Fitting an antibody to the helices of a MazG domain

How does an antibody grip a helical surface where charged and oily side chains sit side by side? Burying a ring pays only if the neighbouring acids and bases still find partners or water. That is the problem posed by this target, a bacterial NTP pyrophosphohydrolase MazG putative catalytic core domain-containing protein. No experimental measurements are involved: all structures and binding effects are computational predictions.

Target sequence: MKRQVEMEELMLRAHREFLENLEKSLNLLAQDIEEAGTMAHICTAEWCLATESVLDELAKLIFAISEPRWLAKEDSKKISELRHRIHDLYARYKAVNK

Starting antibody Fv: VH: EVQLVESGGGLVQPGGSLRLSCAASGFTFSDYLMHWVRQSPGKGLEWVARINSDSSDIRYADSVKGRFTISADTSKNTAYLQMNSLRAEDTAIYYCSRSPEGSLELLKYWGQGTLVTVSS VL: DIQMTQSPILLSASVGDRVTITCRASQDVKFMLAWYQQRTNGSPRLLIYSTILLESGVPSRFSGSRSGTDFTLTISSLQPEDEADYYCQQYYSDTATFGAGTKVEIK

A model of the two together, with the target as the first chain:
Amino acid sequence: MKRQVEMEELMLRAHREFLENLEKSLNLLAQDIEEAGTMAHICTAEWCLATESVLDELAKLIFAISEPRWLAKEDSKKISELRHRIHDLYARYKAVNK
Amino acid sequence: EVQLVESGGGLVQPGGSLRLSCAASGFTFSDYLMHWVRQSPGKGLEWVARINSDSSDIRYADSVKGRFTISADTSKNTAYLQMNSLRAEDTAIYYCSRSPEGSLELLKYWGQGTLVTVSS
Amino acid sequence: DIQMTQSPILLSASVGDRVTITCRASQDVKFMLAWYQQRTNGSPRLLIYSTILLESGVPSRFSGSRSGTDFTLTISSLQPEDEADYYCQQYYSDTATFGAGTKVEIK
């Protein structure tokens, strides 16, 4: 009983750290896209391909997150927030390329 | 609340012309692209054209280029589709929709549609 | 233009069945794919955007997924009100394109 609770706490902590790292990665990408927009950036083929690729890889990770039954309601809400941020980043990225 | 109301559909002979209107309300017209999408009987949805509010960004589907002209009147919050040289395959229900300008072309709001029949 | 190949054209199923509709893009559209529902005599209704995200007011029995350029709409337990035509649409390019549609009928 006590060891099962301790194992579940470790798994929950690891899951939360994973979500935090994904969020940090999204923040860095959002900053790169914002900076490109303020510089009247014309998307070079290399920058556009790299940026789309990173965004797509993050989207694959975030949309693939499973929600085990032991997740708290706040953890499920965080996953939903990250997924909506992917949608918003695609919108911001397309606006810069226009 | 967002409302889009199409009008101007009707029966026309091949080679004829028709002008559709999409009256918009409940949003700031200049923030959005206006779209026309048609639906043929027994076929599916086909995107036709889009325009931004100052008419600086216009796109057409290849099937209608040179025959259809999209326009917008910001003072009336209305988009138009002038259809010339109509063909039988242009027979469809024509919907208007909107998407945010400078963003994703995602069609959340649709009007009720107006029927265009091109027949001898 | 990006072609969207949708299958099946017609699907007949019973209430409570799990229903799957497939849409294949002719090139990579990332996650920029939407699904629409159209009931008889109705206008199209947005169900899903960004492949997975449910539009407000859409029941949770609807879900979407992606594998490369293949996209799937799933109805986990078909209800009578789900009898409709379903369309996929890519919004990756400047010229939106739709699939040809799938008619879902209740047996």

Numbering runs sequentially along each chain. Antibody residues are marked heavy or light, and unmarked residues belong to the target. At the start, the light chain makes most of the contacts, spanning acidic E52 and D56, aromatic F63 and Y90, and H87 and K94. Each variant is built on and compared with the reference, the best design so far.

1. Following light Y49W/Y91F, the complex shows greatly impaired predicted binding. The larger light W49 reaches H84 as well as H87. Light F91 rests against H87 but loses the tyrosine's backbone hydrogen bond to K94, and light M32 also leaves K94. Removing a hydroxyl cannot directly delete a backbone bond, so the loop has probably shifted. The starting design remains the reference.

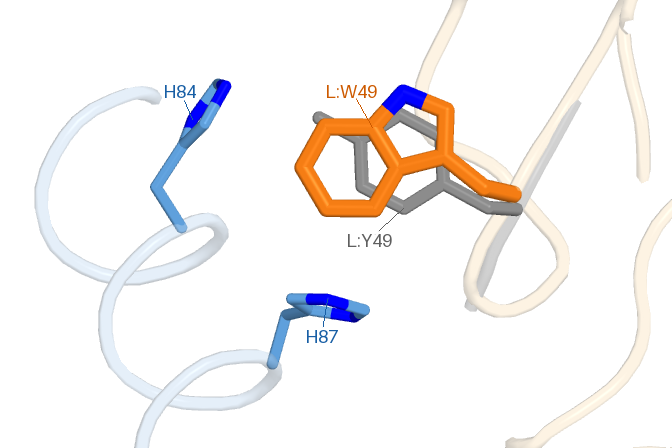
Light Y49W beside target H84 and H87, with the old side chain gray, the new one orange and target residues blue. Each close-up shows one of several predicted models, with close polar atoms joined by dashes; only those that persist from model to model count as bonds in the text.

2. In mutant heavy G102L with light Y92R, predicted binding is enhanced. Light R92 replaces a hydrogen bond to E52 with a salt bridge, which light K30 gives up, and keeps the backbone bond to K94. Heavy L102 makes no lasting contact, but heavy E101 now hydrogen-bonds to H87 and heavy S103 to the A91 backbone. Better charge pairing or a reshaped heavy loop could be responsible. Both mutations enter the reference.

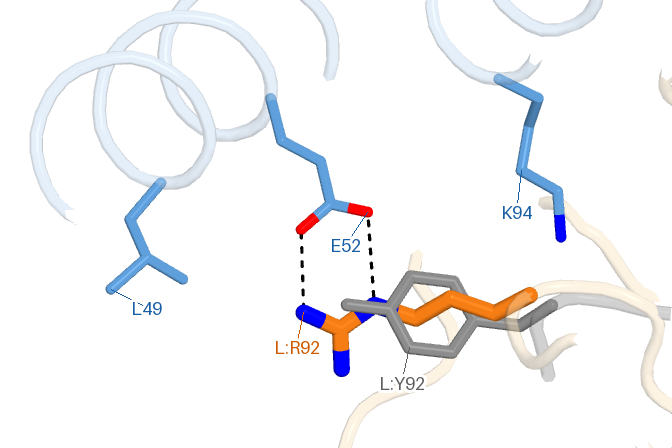
Light Y92R with target L49, E52 and K94.

3. Swap in heavy D57Q with light R92N, and the antibody is predicted to be a weaker binder. Heavy Q57 settles against K98, and light N92 adds a hydrogen bond to K94 but cannot form a salt bridge with E52. Light K30 pairs with E52 and D56, while heavy L104 and heavy E105 lose hold of K94. The gains apparently fail to cover the losses.

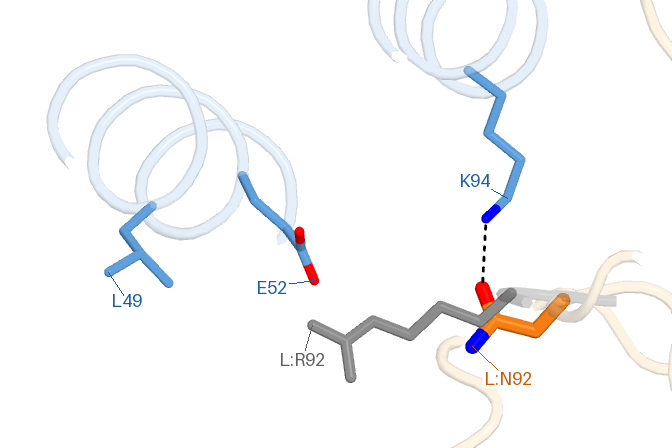
Light R92N with target L49, E52 and K94.

4. For light L53P/Y91P, predicted binding points sharply downward. Light L53 had lain against R83 and H84, and light Y91 had bonded to K94 through its backbone. No reliable bound arrangement emerges for the variant. Proline restricts the backbone and lacks an amide hydrogen, so either loop may be distorted.

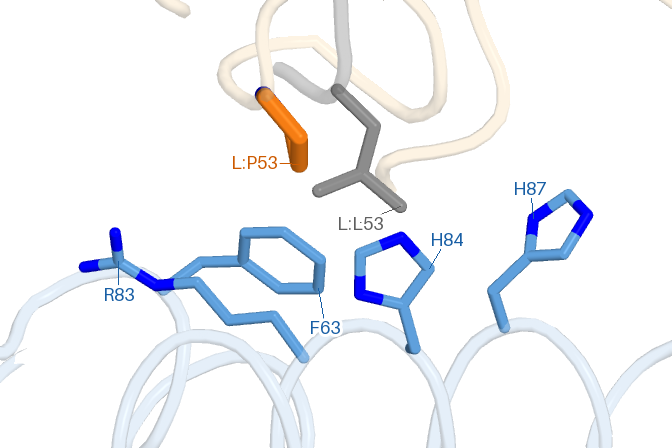
Light L53P with target F63, R83, H84 and H87.

5. Against the reference, light I52L/L53F is judged far worse in predicted binding. Light L52 still touches F63, and light F53 keeps R83 and H84 while adding F63. The contacts do not explain the drop, though they show that more contact need not mean a better fit.

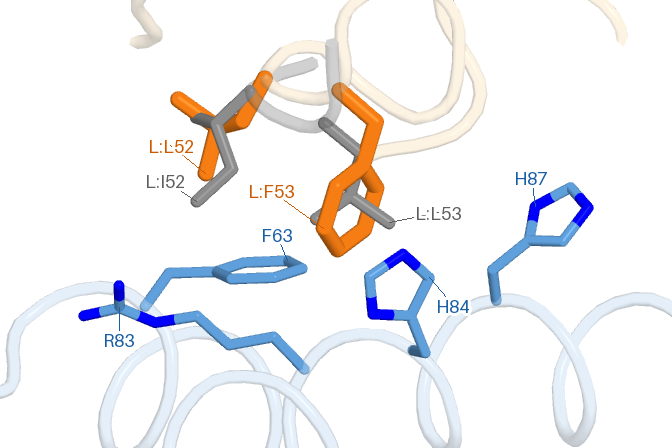
Light L53F and I52L with target F63, R83, H84 and H87.

6. Following heavy E101M with light S93K, modelled binding is severely impaired. Methionine removes an acid near D88, but also gives up the hydrogen bond to H87 and the contact with A91. Light K93 only grazes K94, and the backbone bonds from light positions 92 and 93 disappear. A lysine beside the target's lysine may add repulsion.

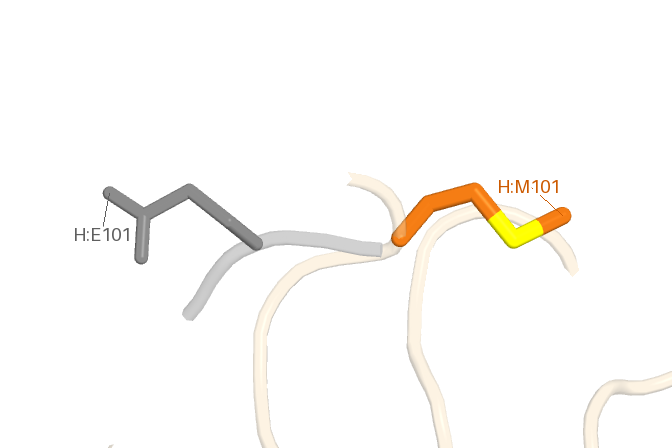
Heavy E101M, with the old binder laid onto the new pose and no target residue near enough to draw.

7. Mutant light K30Y/S50T has enhanced predicted binding. Light Y30 lies against E52 and D56, as the lysine did, though no longer against Y90. Light T50 keeps the hydrogen bond to H87 and now nestles among F63, H87 and Y90. Threonine's extra methyl plausibly fills space between the rings while its hydroxyl keeps a partner. Both mutations are carried forward.

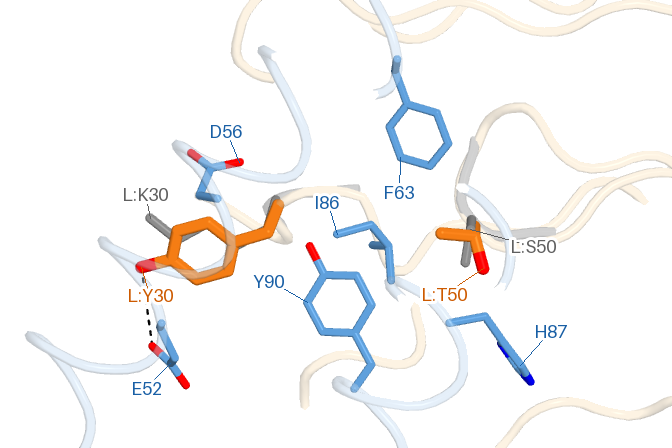
Light K30Y and S50T with target E52, D56, F63, I86, H87 and Y90.

8. Swap in heavy R59T with light T50S, and the expected result is a weaker binder. Neither residue at heavy 59 holds the target. Light S50 retains the H87 hydrogen bond but loses the snug fit among the rings, and light F31 loses its backbone bond to Y90. This supports a role for the methyl, without isolating it.

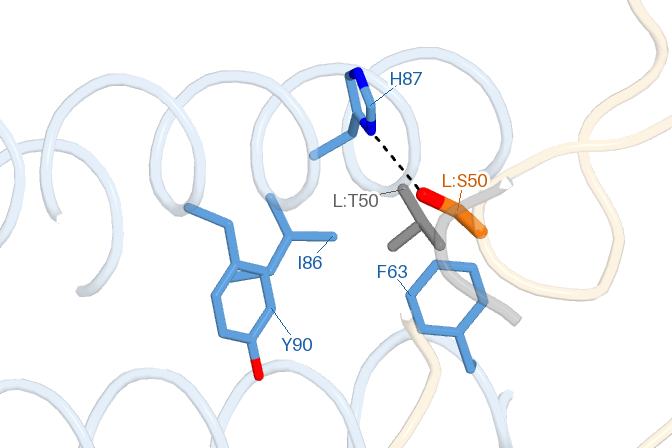
Light T50S with target F63, I86, H87 and Y90.

9. With light T50N/S93M, the computed direction for binding is steeply downward. No trustworthy complex is modelled, so the fate of individual contacts is unknown. Asparagine brings a polar amide to the aromatic niche that threonine filled, and methionine adds length where serine's backbone bonded to K94. Either could disturb the fit.

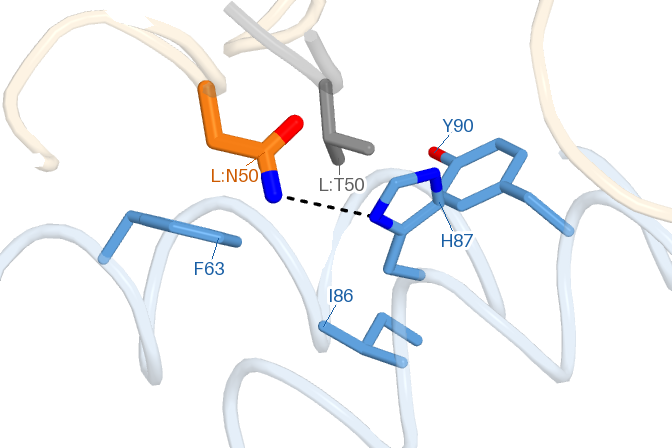
Light T50N with target F63, I86, H87 and Y90.

10. The variant combining heavy L106T and light F31D is predicted to bind far worse, and its placement is uncertain. Heavy L106 had only brushed H87, whereas light F31 had rested against A59, K60, F63 and Y90. Replacing that ring with an acid, on a largely nonpolar patch near D56, is the likelier cause.

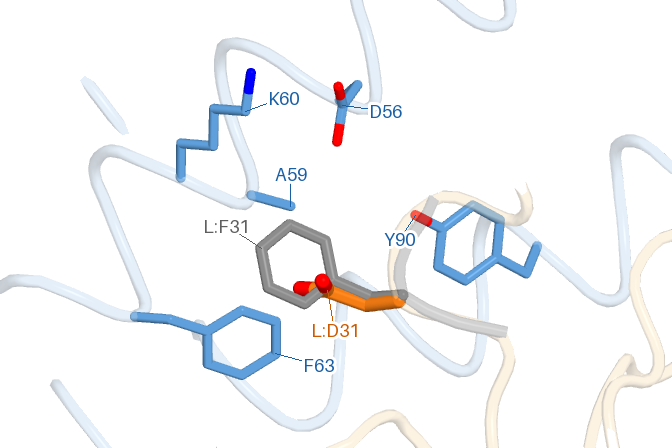
Light F31D, laid onto the earlier design's pose, with target D56, A59, K60, F63 and Y90.

11. Following light T50Y/L53N, predicted binding is heavily impaired. Light Y50 reaches A59 and I86 but loses Y90 and the hydrogen bond to H87. Light N53 trades nonpolar contact for a bond to the R83 backbone. Light Y49 and Y91 gain hydrogen bonds, yet light F31 leaves Y90 and heavy E105 loses its K94 salt bridge. The new ring may crowd its neighbours out of place.

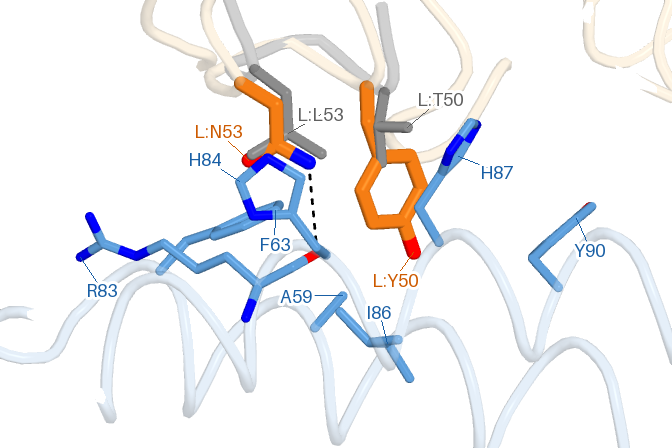
Light T50Y and L53N with target A59, F63, R83, H84, I86, H87 and Y90.

12. In mutant light F31S/S93T, modelled binding is diminished. Both positions keep their backbone hydrogen bonds, to Y90 and K94 respectively. Light S31 still touches F63 and Y90 but no longer reaches A59 or K60, so the smaller covered surface probably contributes.

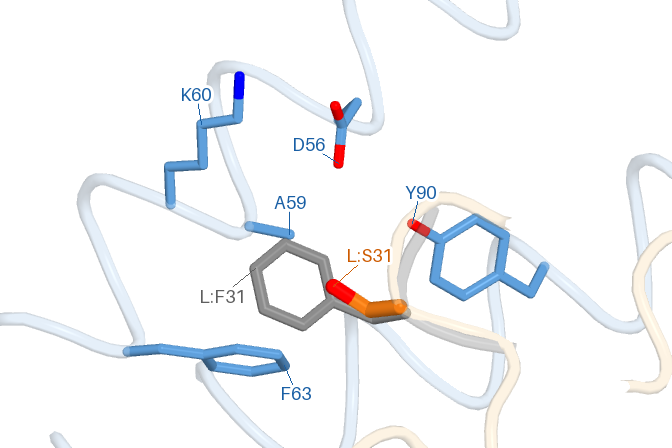
Light F31S with target D56, A59, K60, F63 and Y90.

13. Swap in light Y30R/T50V, and the antibody is predicted to bind much like the reference. Light R30 forms salt bridges with E52 and D56 and a hydrogen bond to S53. Valine, shaped like threonine, keeps the contacts with F63, H87 and Y90 but cannot hydrogen-bond to H87. The mutations may each be neutral, or may cancel. Neither is retained.

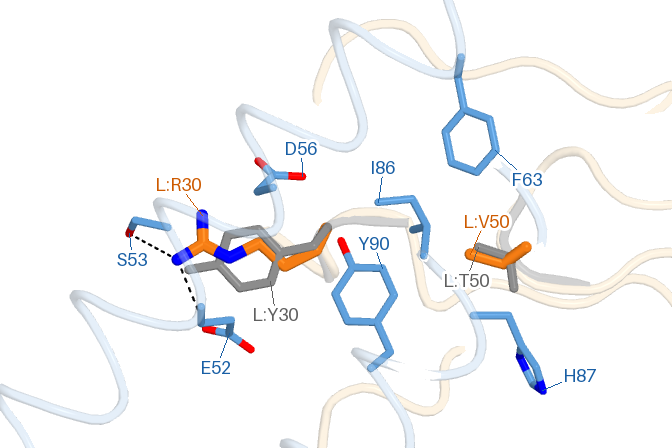
Light Y30R and T50V with target E52, S53, D56, F63, I86, H87 and Y90.

14. For light Y30D/R92P, expected binding moves far downward, and no dependable docking is found. Aspartate puts negative charge where tyrosine faced E52 and D56. Proline removes the arginine that paired with E52 and constrains the backbone that bonded to K94. Both changes look poorly suited to this acidic corner.

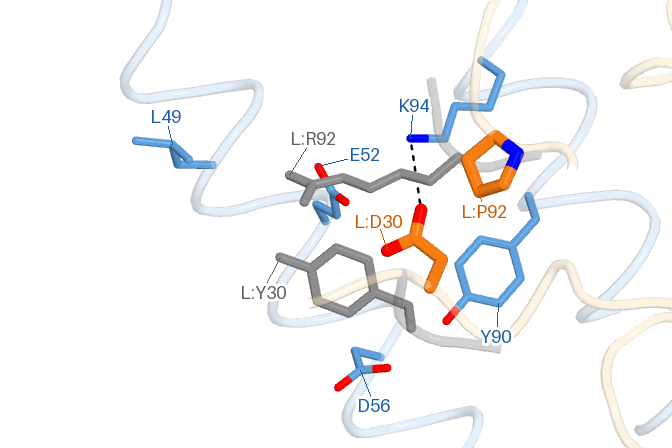
Light Y30D and R92P with target L49, E52, D56, Y90 and K94.

15. Heavy L104N with light R92S is judged much worse in computed binding. Heavy L104 had rested on A91 and K94, whereas the polar asparagine only skims K94 and K98. Light S92 loses both the E52 salt bridge and the backbone bond to K94. Heavy S103 also releases A91 and A95, suggesting that this whole end of the interface loosens.

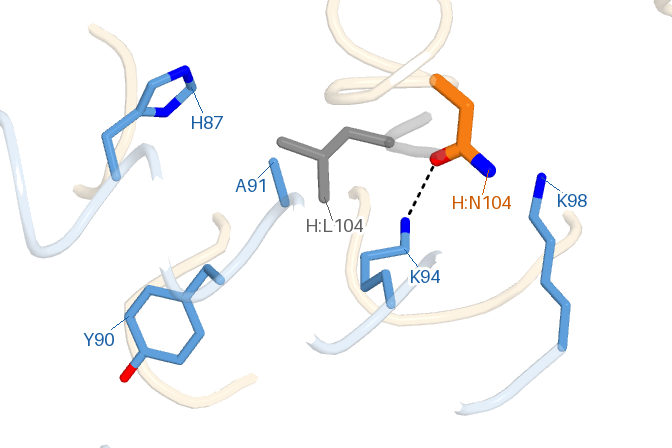
Heavy L104N with target H87, Y90, A91, K94 and K98.

16. Following heavy L104M with light F31G, predicted binding is greatly impaired. Methionine keeps A91 but loses K94. Glycine leaves only a glancing contact with F63 and loses the backbone bond to Y90. The missing ring fits the other results at light 31, although the methionine may share the cost.

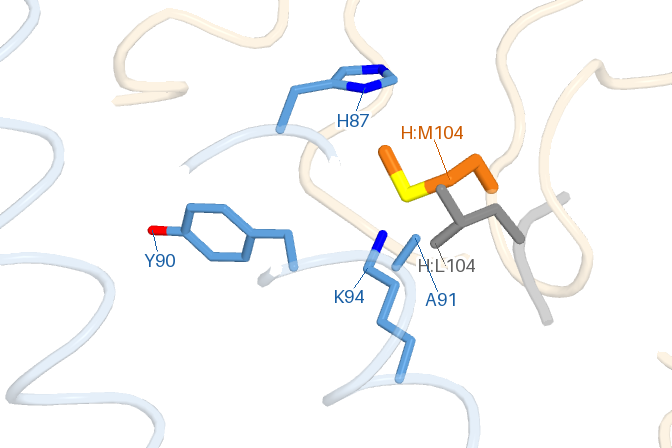
Heavy L104M with target H87, Y90, A91 and K94.

17. In mutant heavy R59I with light S93N, predicted binding is essentially preserved. Heavy 59 still has no lasting target contact, and light N93 maintains the backbone bond to K94. A main-chain interaction can survive a side-chain change, which probably explains the tolerance. The reference stays in place.

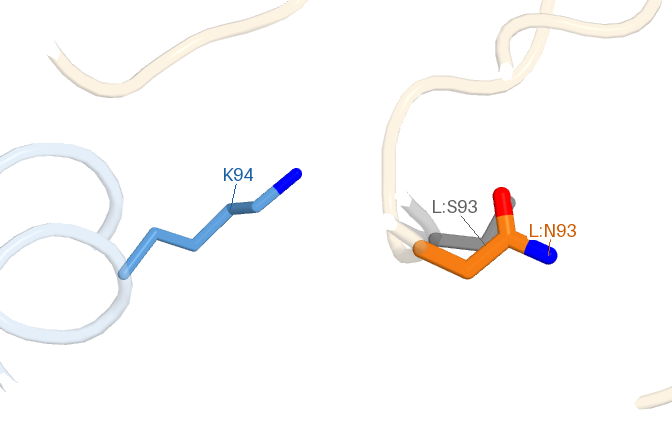
Light S93N with target K94.

18. Swap in light M32Q/S93D, and the modelled antibody ends up a weaker binder. Light Q32 still touches Y90, and light D93 keeps the backbone bond to K94 without gaining a salt bridge. The contacts offer no clear explanation, though placing more polar groups in the interface may carry a cost.

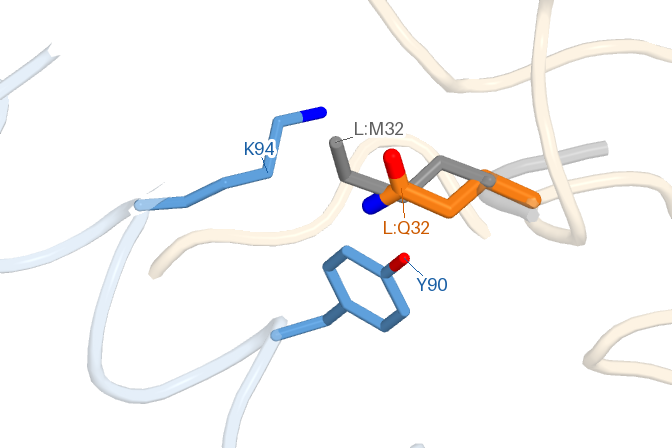
Light M32Q with target Y90 and K94.

The best design overall is variant 7, which carries heavy G102L and light K30Y/S50T/Y92R. It is predicted to bind better than the start, and its interface is modelled with confidence.

Final sequence: VH: EVQLVESGGGLVQPGGSLRLSCAASGFTFSDYLMHWVRQSPGKGLEWVARINSDSSDIRYADSVKGRFTISADTSKNTAYLQMNSLRAEDTAIYYCSRSPELSLELLKYWGQGTLVTVSS VL: DIQMTQSPILLSASVGDRVTITCRASQDVYFMLAWYQQRTNGSPRLLIYTTILLESGVPSRFSGSRSGTDFTLTISSLQPEDEADYYCQQYRSDTATFGAGTKVEIK

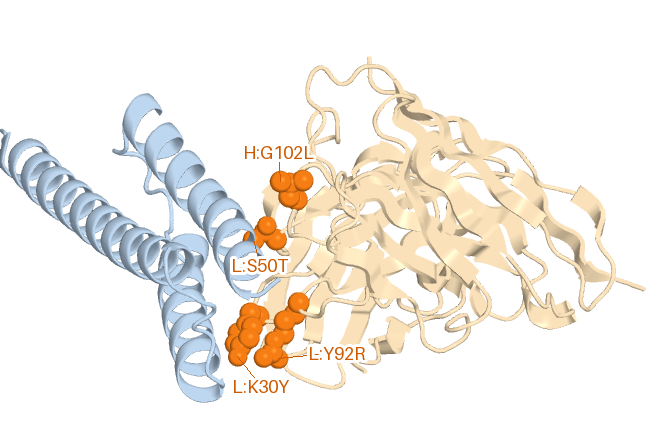
The whole final complex, with the target pale blue, the binder pale orange and side chains that differ from the start as orange spheres.

What does this target want? Because mutations came in pairs, preferences at single positions remain inferences. Around F63, H87 and Y90, the predictions favor phenylalanine at light 31 and a small, branched side chain at light 50: threonine, or valine when paired with light R30. Light Y49, M32, I52 and L53 complete that surface and are best kept.

Facing E52 and D56, the predictions favor arginine at light 92 and tyrosine or arginine at light 30, with light R66 supplying a salt bridge to D56. Along H87 to A95, they favor heavy E101 and S103 for hydrogen bonds, heavy L104 for nonpolar contact and heavy E105 to pair with K94. The backbone of light 91 to 93 also holds K94, with serine or asparagine acceptable at light 93.

The predictions argue against prolines in the light-chain contact loops, acids at light 30 or 31, larger rings at light 49, 50 or 53, and long side chains at light 93. Above all, they disfavor new contacts bought by giving up the hold on Y90 and K94.